User: The target is an S-adenosyl-L-methionine methyltransferase from Pseudomonadota: MTRLDSAIRRLTAQRDLLDWATSRISPQGLVLELGLGNGRTYDHLRSRLPGREIYVFERSPAAHPDCIPPDPYLLVGDVFEALPRFIERFGSGCAALVHTDIGSGDEEANRQLARRLAPLLENLLQPGGLLLADRAFELACCKDISSETGVAEGRYFVYRR

The starting design is this minibinder: MLAEELREAIKELKEGAEVVDEDILALRVGGFRQRIWVVAPESLPPERRREIIQNALRVARAILERLREEERRAR

In silico complex, binder last:
């Protein structure tokens, strides 16, 4: 498999997962995108959820004009400071969908990030809410339902509160 | 305070930006708007706060340009 083929498979899986999730979330509740990157997944989310409020969290946003969300609030800062303030303003259990894609290539740092982030994610999700992640999380109050999606095992994870 | 730091920083944008509450940049061009929530608590080192504010300014410039384009296409 070439590097190009591998990238296409990853992007396809990501799109399919977003499509699977957005067709199932409650009409009530907020949508949070943790990490903007090049804006690709945010752009897809807004196309599948017209009229839905999507809040984007990014510590160091890229300055590419086409990738900057025009409609949602963009929260600039570290998620460990931003999410508690978000919960304070909107309440625990405010999110129907959280998508996270903020890890790095440093696997140990990613594990520590996931452990620290997990309690915030559980507090954000409403009952029945979905977490879409590019890595595994240890979540006490959520069930790993990745196998129900039909998306390739081990690439992406789906949890339901 | 963060609001004072933000008000000083947005002078570089000339017009279209305003600090709302303590930590929000409200961007406006005509009837088009967007907000940036700047999360830079005082517990962070000054260098980290400055970095966050500069990142927010960089994004604010890009958003203002987009809002100007949207206004130009509207009636």
């Amino acid at each position: 498999m070439t590097r190009l083929d591998s990238a296409i498979r990853r992007l396809t899986a990501q799109r399919d997962l977003l499509d699977w999730a957005t067709s199932r979330i409650s009409p009530q509740g907020l949508v949070l995108e943790l990490g903007l990157g090049n804006g690709r997944t945010y752009d897809h989310l807004r196309s599948r959820l017209p009229g839905r409020e999507i809040y984007v969290f990014e510590r160091s946003p890229a300055a590419h004009p086409d990738c900057i969300p025009p409609d949602p609030y963009l929260l600039v800062g570290d998620v460990f400071e931003a999410l508690p303030r978000f919960i304070e303003r909107f309440g625990s259990g405010c999110a129907a969908l959280v998508h996270t894609d903020i890890g790095s290539g440093d696997e140990e740092a990613n594990r520590q990030l996931a452990r620290r982030l997990a309690p915030l994610l559980e507090n954000l999700l409403q009952p029945g809410g979905l977490l879409l992640a590019d890595r595994a999380f240890e979540l006490a109050c959520c069930k790993d339902i990745s196998s129900e999606t039909g998306v390739a095992e081990g690439r992406y994870f789906v949890y339901r509160r | 305070m963060l609001a004072e730091e933000l008000r000083e920083a947005i002078k570089e944008l000339k017009e279209g930006a305003e600090v709302v509450d303590e930590d929000i940049l409200a961007l406006r061009v005509g009837g088009f708007r967007q907000r940036i929530w700047v999360v830079a608590p005082e517990s962070l080192p000054p260098e980290r706060r400055r970095e966050i504010i500069q990142n927010a300014l960089r994004v604010a410039r890009a958003i203002l340009e987009r809002l100007r384009e949207e206004e130009r296409r509207a009636r």

How does it sit?

Expert: It has no reliable placement on the target, so no contacts can be assigned. Structures and binding changes here all come from computation, not laboratory measurement. Each round modifies the incumbent, the best design so far. Mutated residues are the binder's, and those they touch are the target's.

User: Classify the effect of D23E + Q34I + I63L + E70V on binding.

Expert: Positions 23 and 34 lie on the second and third strands, 63 and 70 on the second helix. Predicted binding decreases. The variant also lacks a settled pose, leaving the cause unclear.

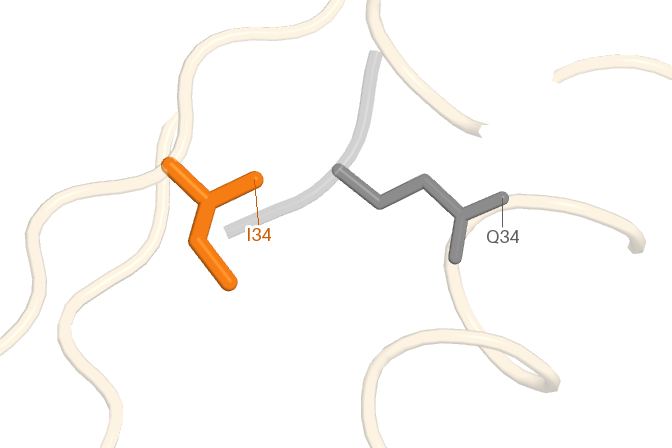
Q34I, old binder overlaid on the new pose, with no target residue nearby; close-ups show old side chains gray, new ones orange and target residues blue. In every panel, a dashed line is a polar contact in that particular model; the discussion ignores those that don't recur across predictions.

User: Does V39Y leave binding better or worse?

Expert: Val39 is in the loop after the third strand. Worse, by prediction. The bulkier ring brings no dependable contacts.

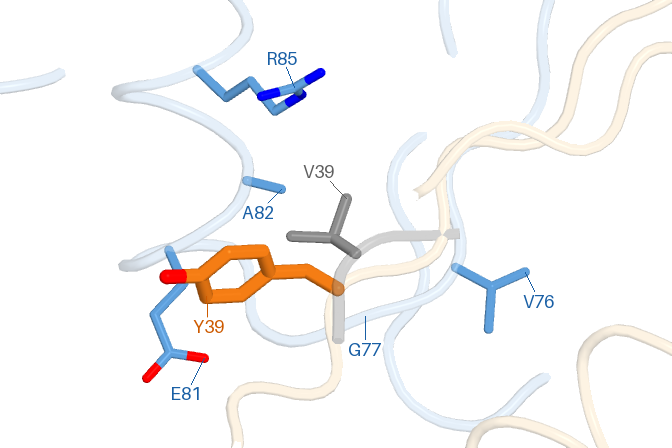
V39Y with target Val76, Glu81 and Arg85.

User: Does D23E + Q34V compromise recognition?

Expert: Both are strand positions. Yes, modelled recognition suffers. Placement remains too uncertain to say why.

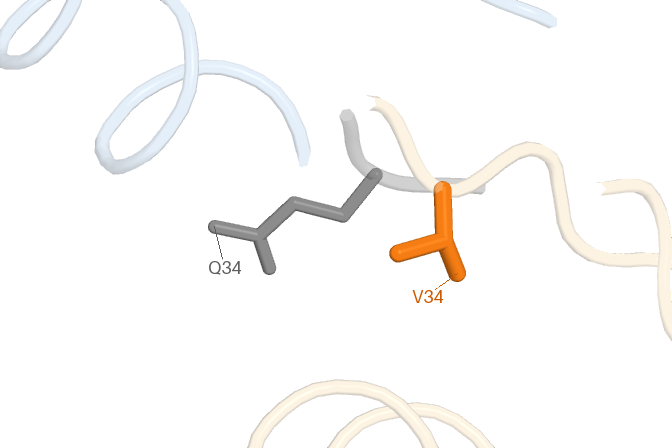
Q34V, old binder overlaid on the new pose, with no target residue nearby.

User: Would R33L + I52W be a gain or a loss?

Expert: Arg33 is on the third strand, Ile52 on the second helix. A predicted loss. The added hydrophobic surface yields no definite pose.

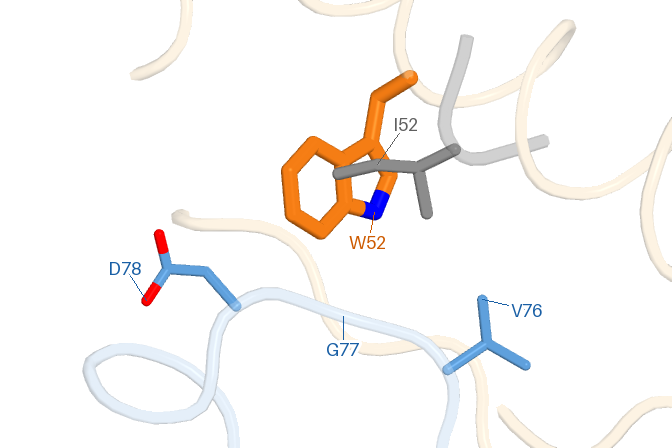
I52W with target Val76, Gly77 and Asp78.

User: How would I36V + V39T change the interaction?

Expert: These trim a strand residue and make a loop residue polar. They are expected to weaken it, with the binder still unplaced.

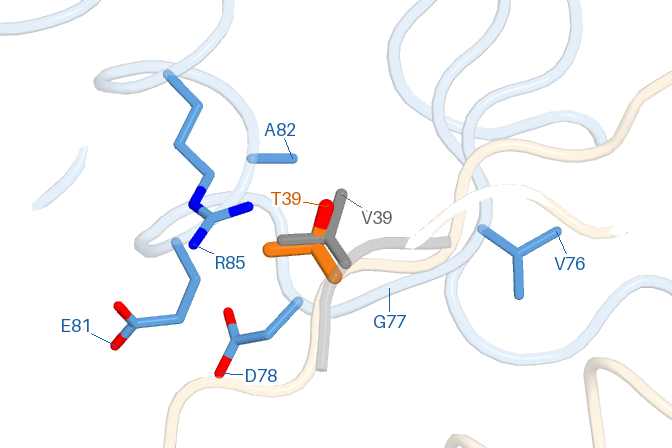
V39T with target Val76, Glu81 and Ala82.

User: Classify Q34R + V38A + P41A + E70F.

Expert: These span the third strand, following loop and second helix. Computed binding decreases, again without contacts to interpret.

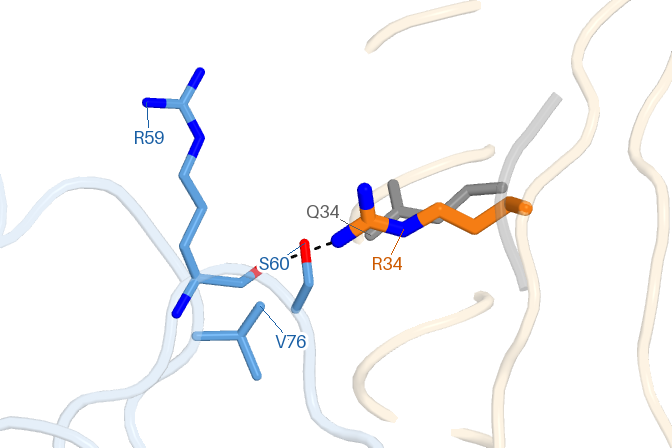
Q34R, old binder overlaid on the new pose, with target Arg59, Ser60 and Val76.

User: Is P41T + R58Q better or worse?

Expert: These replace a loop proline and a helix charge. Neither; predicted binding looks about equal. The pose stays unresolved, and the starting design remains the incumbent.

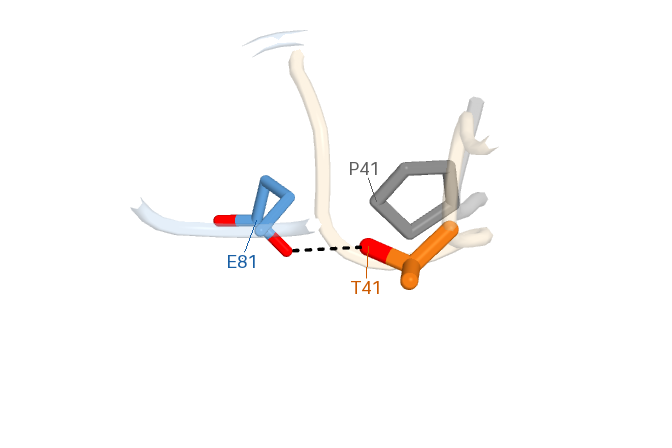
P41T with target Glu81.

User: Does F32H + E42D + R48E + I52T compromise recognition?

Expert: Phe32 is on the third strand, Glu42 in the loop, the others on the second helix. No, predicted recognition improves, and this becomes the incumbent. A pose emerges, with the third strand pairing against the target's Leu74 and Val76. Of the new residues, only Thr52 reaches the target, grazing Val76 and Gly77, but none can be credited alone.

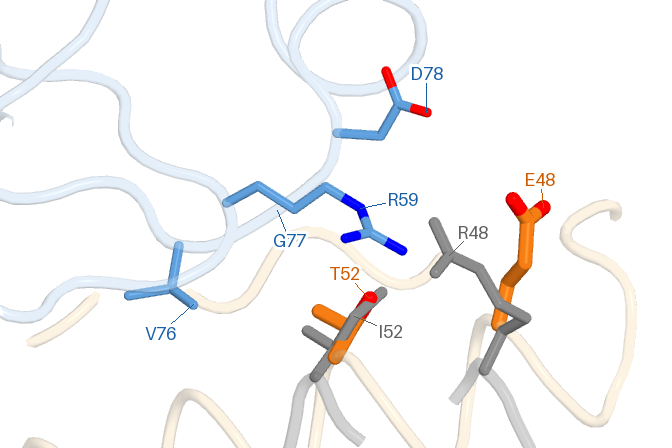
I52T and R48E with target Arg59, Val76, Gly77 and Asp78.

User: Is L25D + W37I + P41D + V59I a gain or a loss?

Expert: Leu25 has no steady partner. Trp37 forms those backbone hydrogen bonds and rests on Leu75 and Arg89; Pro41 touches Glu81, and Val59 touches Pro61. A large predicted loss. The pose dissolves. Removing the broad indole may cost an anchor, and Asp41 could repel the target's Glu81.

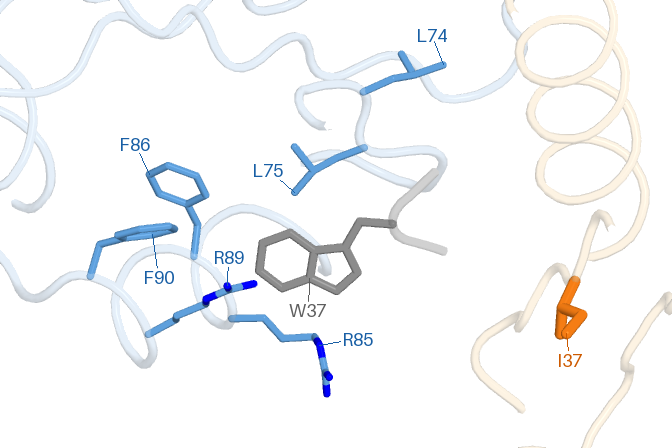
W37I, variant overlaid on the earlier pose, with target Leu75, Arg85, Phe86 and Arg89.

User: How would A26V change the interaction?

Expert: Ala26, on the second strand, makes no lasting contact. The mutation is predicted to strengthen it and is kept. Val26 makes none either, but binder Trp37 gains Arg85 while Val39 leaves Val76. Valine favors strands, so it may help indirectly by firming the sheet.

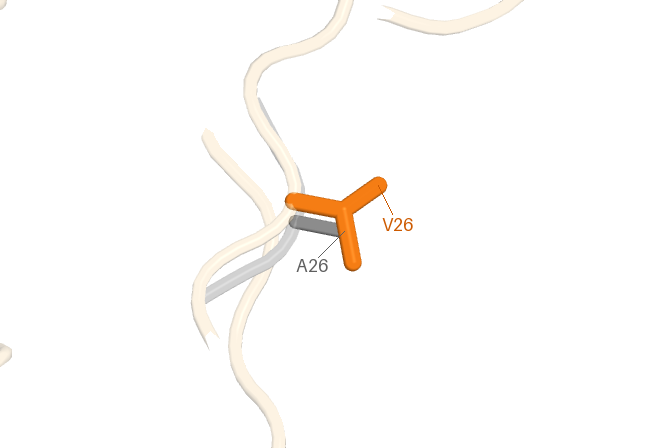
A26V, with no target residue nearby.

User: Classify R33M + I36V + A62G + R66Y.

Expert: Arg33 forms a salt bridge with Asp71, Ile36 leans on Val76, Ala62 brushes Pro65 and Ile68, and Arg66 hydrogen-bonds to their backbones. Predicted binding decreases sharply. Met33 merely grazes Pro70, and Tyr66 lies against Pro65 and Asp66. Losing both arginines' polar bonds is a plausible cause, and glycine may loosen the helix.

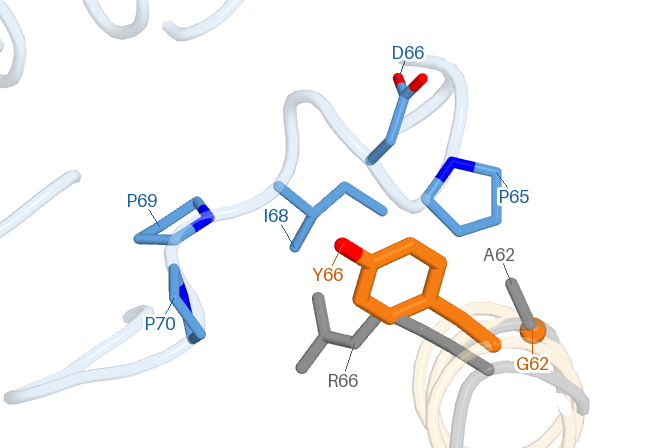
R66Y and A62G with target Pro65, Asp66 and Ile68.

User: Is Q34N + T52F better or worse?

Expert: Gln34 hydrogen-bonds to Pro69's backbone and contacts Pro70 and Asp71; Thr52 sits against Val76. Much worse, by prediction. No reliable pose survives. Asparagine may be too short, or phenylalanine too bulky.

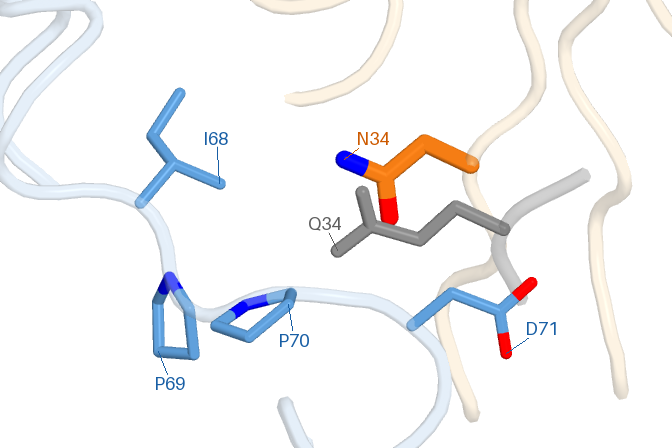
Q34N with target Pro69, Pro70 and Asp71.

User: Does L2Y + Q34Y compromise recognition?

Expert: Leu2, on the first helix, has no regular partner; Gln34 holds the target's proline-rich loop. No, modelled recognition improves greatly, and both mutations carry forward. Tyr34 keeps the hydrogen bond and adds packing on Pro69 and Leu74. Aromatic rings suit proline surfaces, and Tyr2 has no steady contact, so Tyr34 is the likelier contributor.

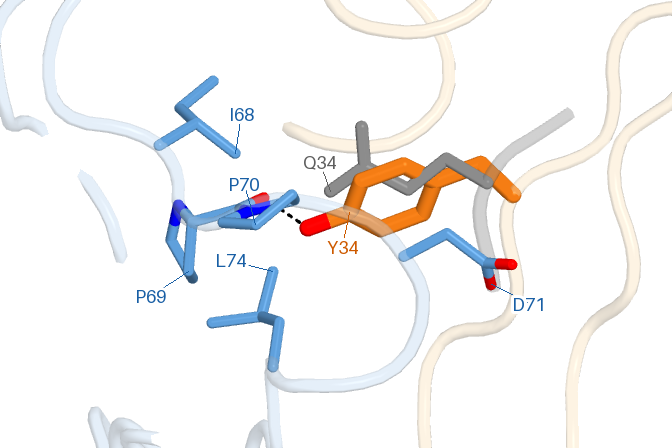
Q34Y with target Pro69, Pro70, Asp71 and Leu74.

User: Is I10V + E22D a gain or a loss?

Expert: Neither Ile10, on the first helix, nor Glu22, in a loop, engages the target. A predicted loss. Their shorter replacements don't engage it either, so contacts offer no explanation.

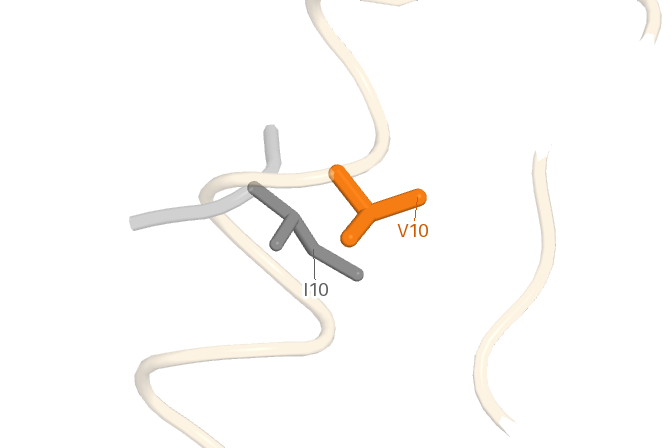
I10V, with no target residue nearby.

User: How would Y34W change the interaction?

Expert: Tyr34 bonds to Pro69's backbone and covers Pro69, Pro70, Asp71 and Leu74. The mutation is expected to weaken it. Trp34 bonds to Pro70 instead and packs only there and on Pro72, although binder Arg58 and Ala62 gain Ala63. The larger ring apparently fits this loop less well.

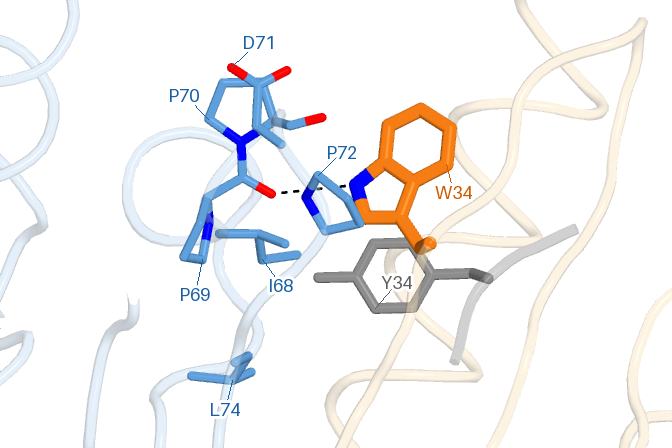
Y34W with target Pro69, Pro70, Pro72 and Leu74.

User: Classify T52I.

Expert: Thr52 rests on Val76, and this restores the original residue. Computed binding decreases. Ile52 touches Val76 and Gly77, while binder Glu48 gains a salt bridge to Arg59 but approaches the like-charged Asp78. A small polar side chain seems preferable here, consistent with the tryptophan and phenylalanine variants.

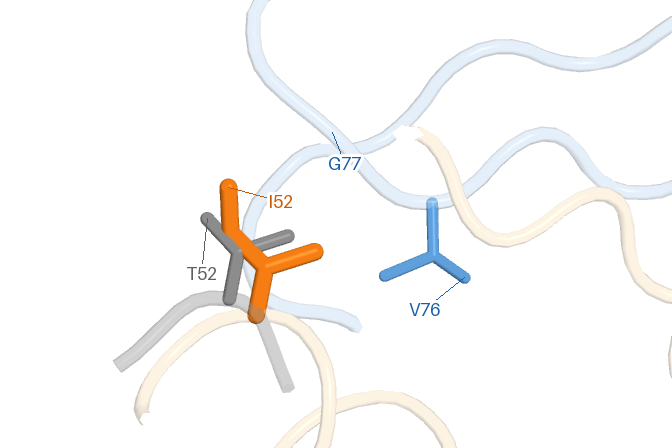
T52I with target Val76 and Gly77.

User: Is I10V + R28Q better or worse?

Expert: Neither Ile10 nor Arg28, on the second strand, holds the target. Better, by prediction, giving a new incumbent. The replacements make no steady contact, but binder Ile24 gains Tyr73, and Arg35 gains a backbone bond to Pro70 while nearing the positive Arg89. Binder Val59 loses Leu74. Since I10V also appeared in a losing pair, R28Q may be responsible, though it is never tested alone.

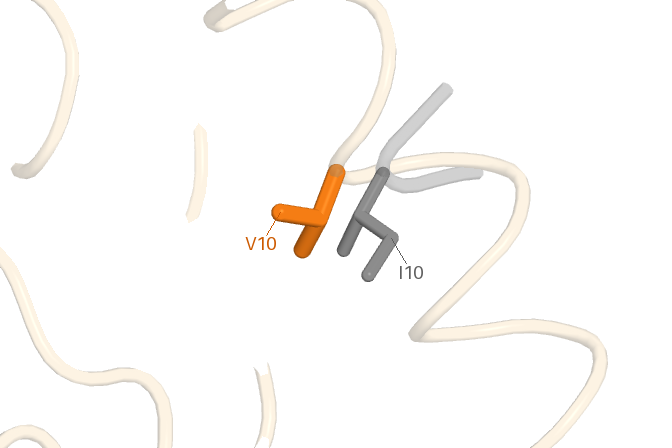
I10V, with no target residue nearby.

User: Does R33L + R35H + V38L + I63V compromise recognition?

Expert: Arg33 skims Pro70, and Val38 skims Val76. Arg35 makes backbone bonds with Pro70 and Leu74, and both hydrogen-bonds to and lies against Tyr73. Ile63 packs on Ile68. Yes, predicted recognition is badly compromised. All four replacements touch only lightly, and binder Ile24 and Trp37 lose Tyr73. Arg35's lost bonds may matter most.

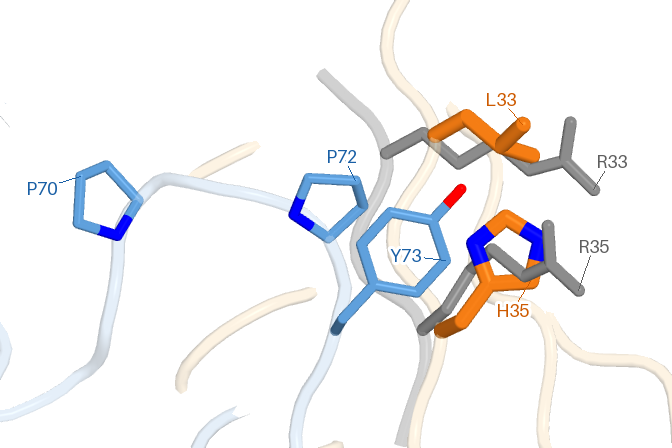
R35H and R33L with target Pro70, Pro72 and Tyr73.

User: Is D23N + I24N + I36W + W37Y a gain or a loss?

Expert: Asp23 has no steady partner, Ile24 touches Tyr73, and Ile36 touches Val76. Trp37 pairs with the target's strand and spans Tyr73, Leu75, Arg85, Phe86 and Arg89. A large predicted loss. The binder can no longer be placed, perhaps because three hydrophobic contacts are reshaped together.

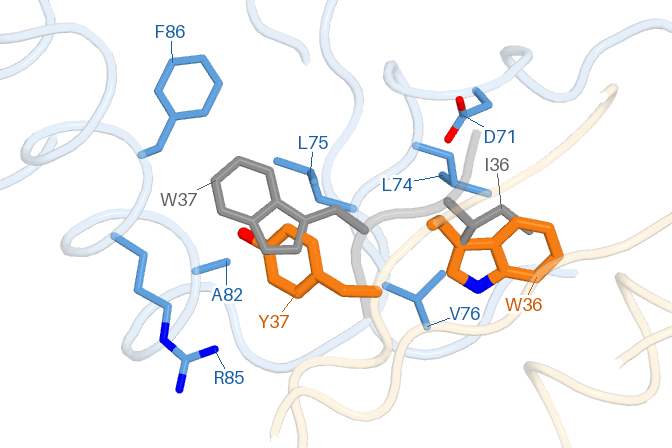
W37Y and I36W with target Leu75, Val76, Arg85 and Phe86.

User: Which design is best overall, and what does this target want?

Expert: The best carries L2Y + I10V + A26V + R28Q + F32H + Q34Y + E42D + R48E + I52T: MYAEELREAVKELKEGAEVVDEDILVLQVGGHRYRIWVVAPDSLPPEERRETIQNALRVARAILERLREEERRAR

Its modelled interface is confident, and its predicted binding far exceeds the start's.

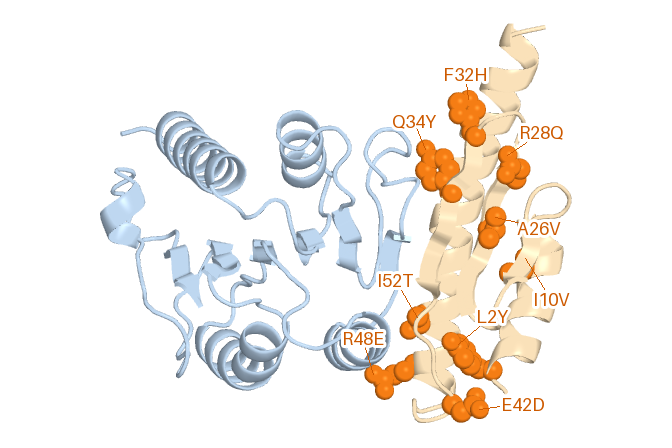
The final complex, target pale blue and binder pale orange, with changed side chains as orange spheres.

The predictions favor a binder strand paired with the target's Tyr73 to Val76, through backbone bonds from binder Arg35, Trp37 and Val39. They favor tryptophan at 37, bridging the target's strand and helix; arginine at 35 against Tyr73; and tyrosine at 34 against Ile68, Pro69 and Pro70. The target's Val76 takes aliphatic Ile36 and Val39, with small Thr52 and Ala56 alongside.

The binder's second helix adds hydrophobic contacts, Val59 on Pro61 and Ile63 on Ile68, and polar ones: Glu51 with Arg59, Asn55 with Arg59's backbone, Arg58 with Ser60, and Arg66 with Asp66.

The predictions disfavor tryptophan at 34 and larger hydrophobic residues at 52. Replacing Arg35, Trp37 or Arg66 also looks risky, although that evidence comes only from combined mutations.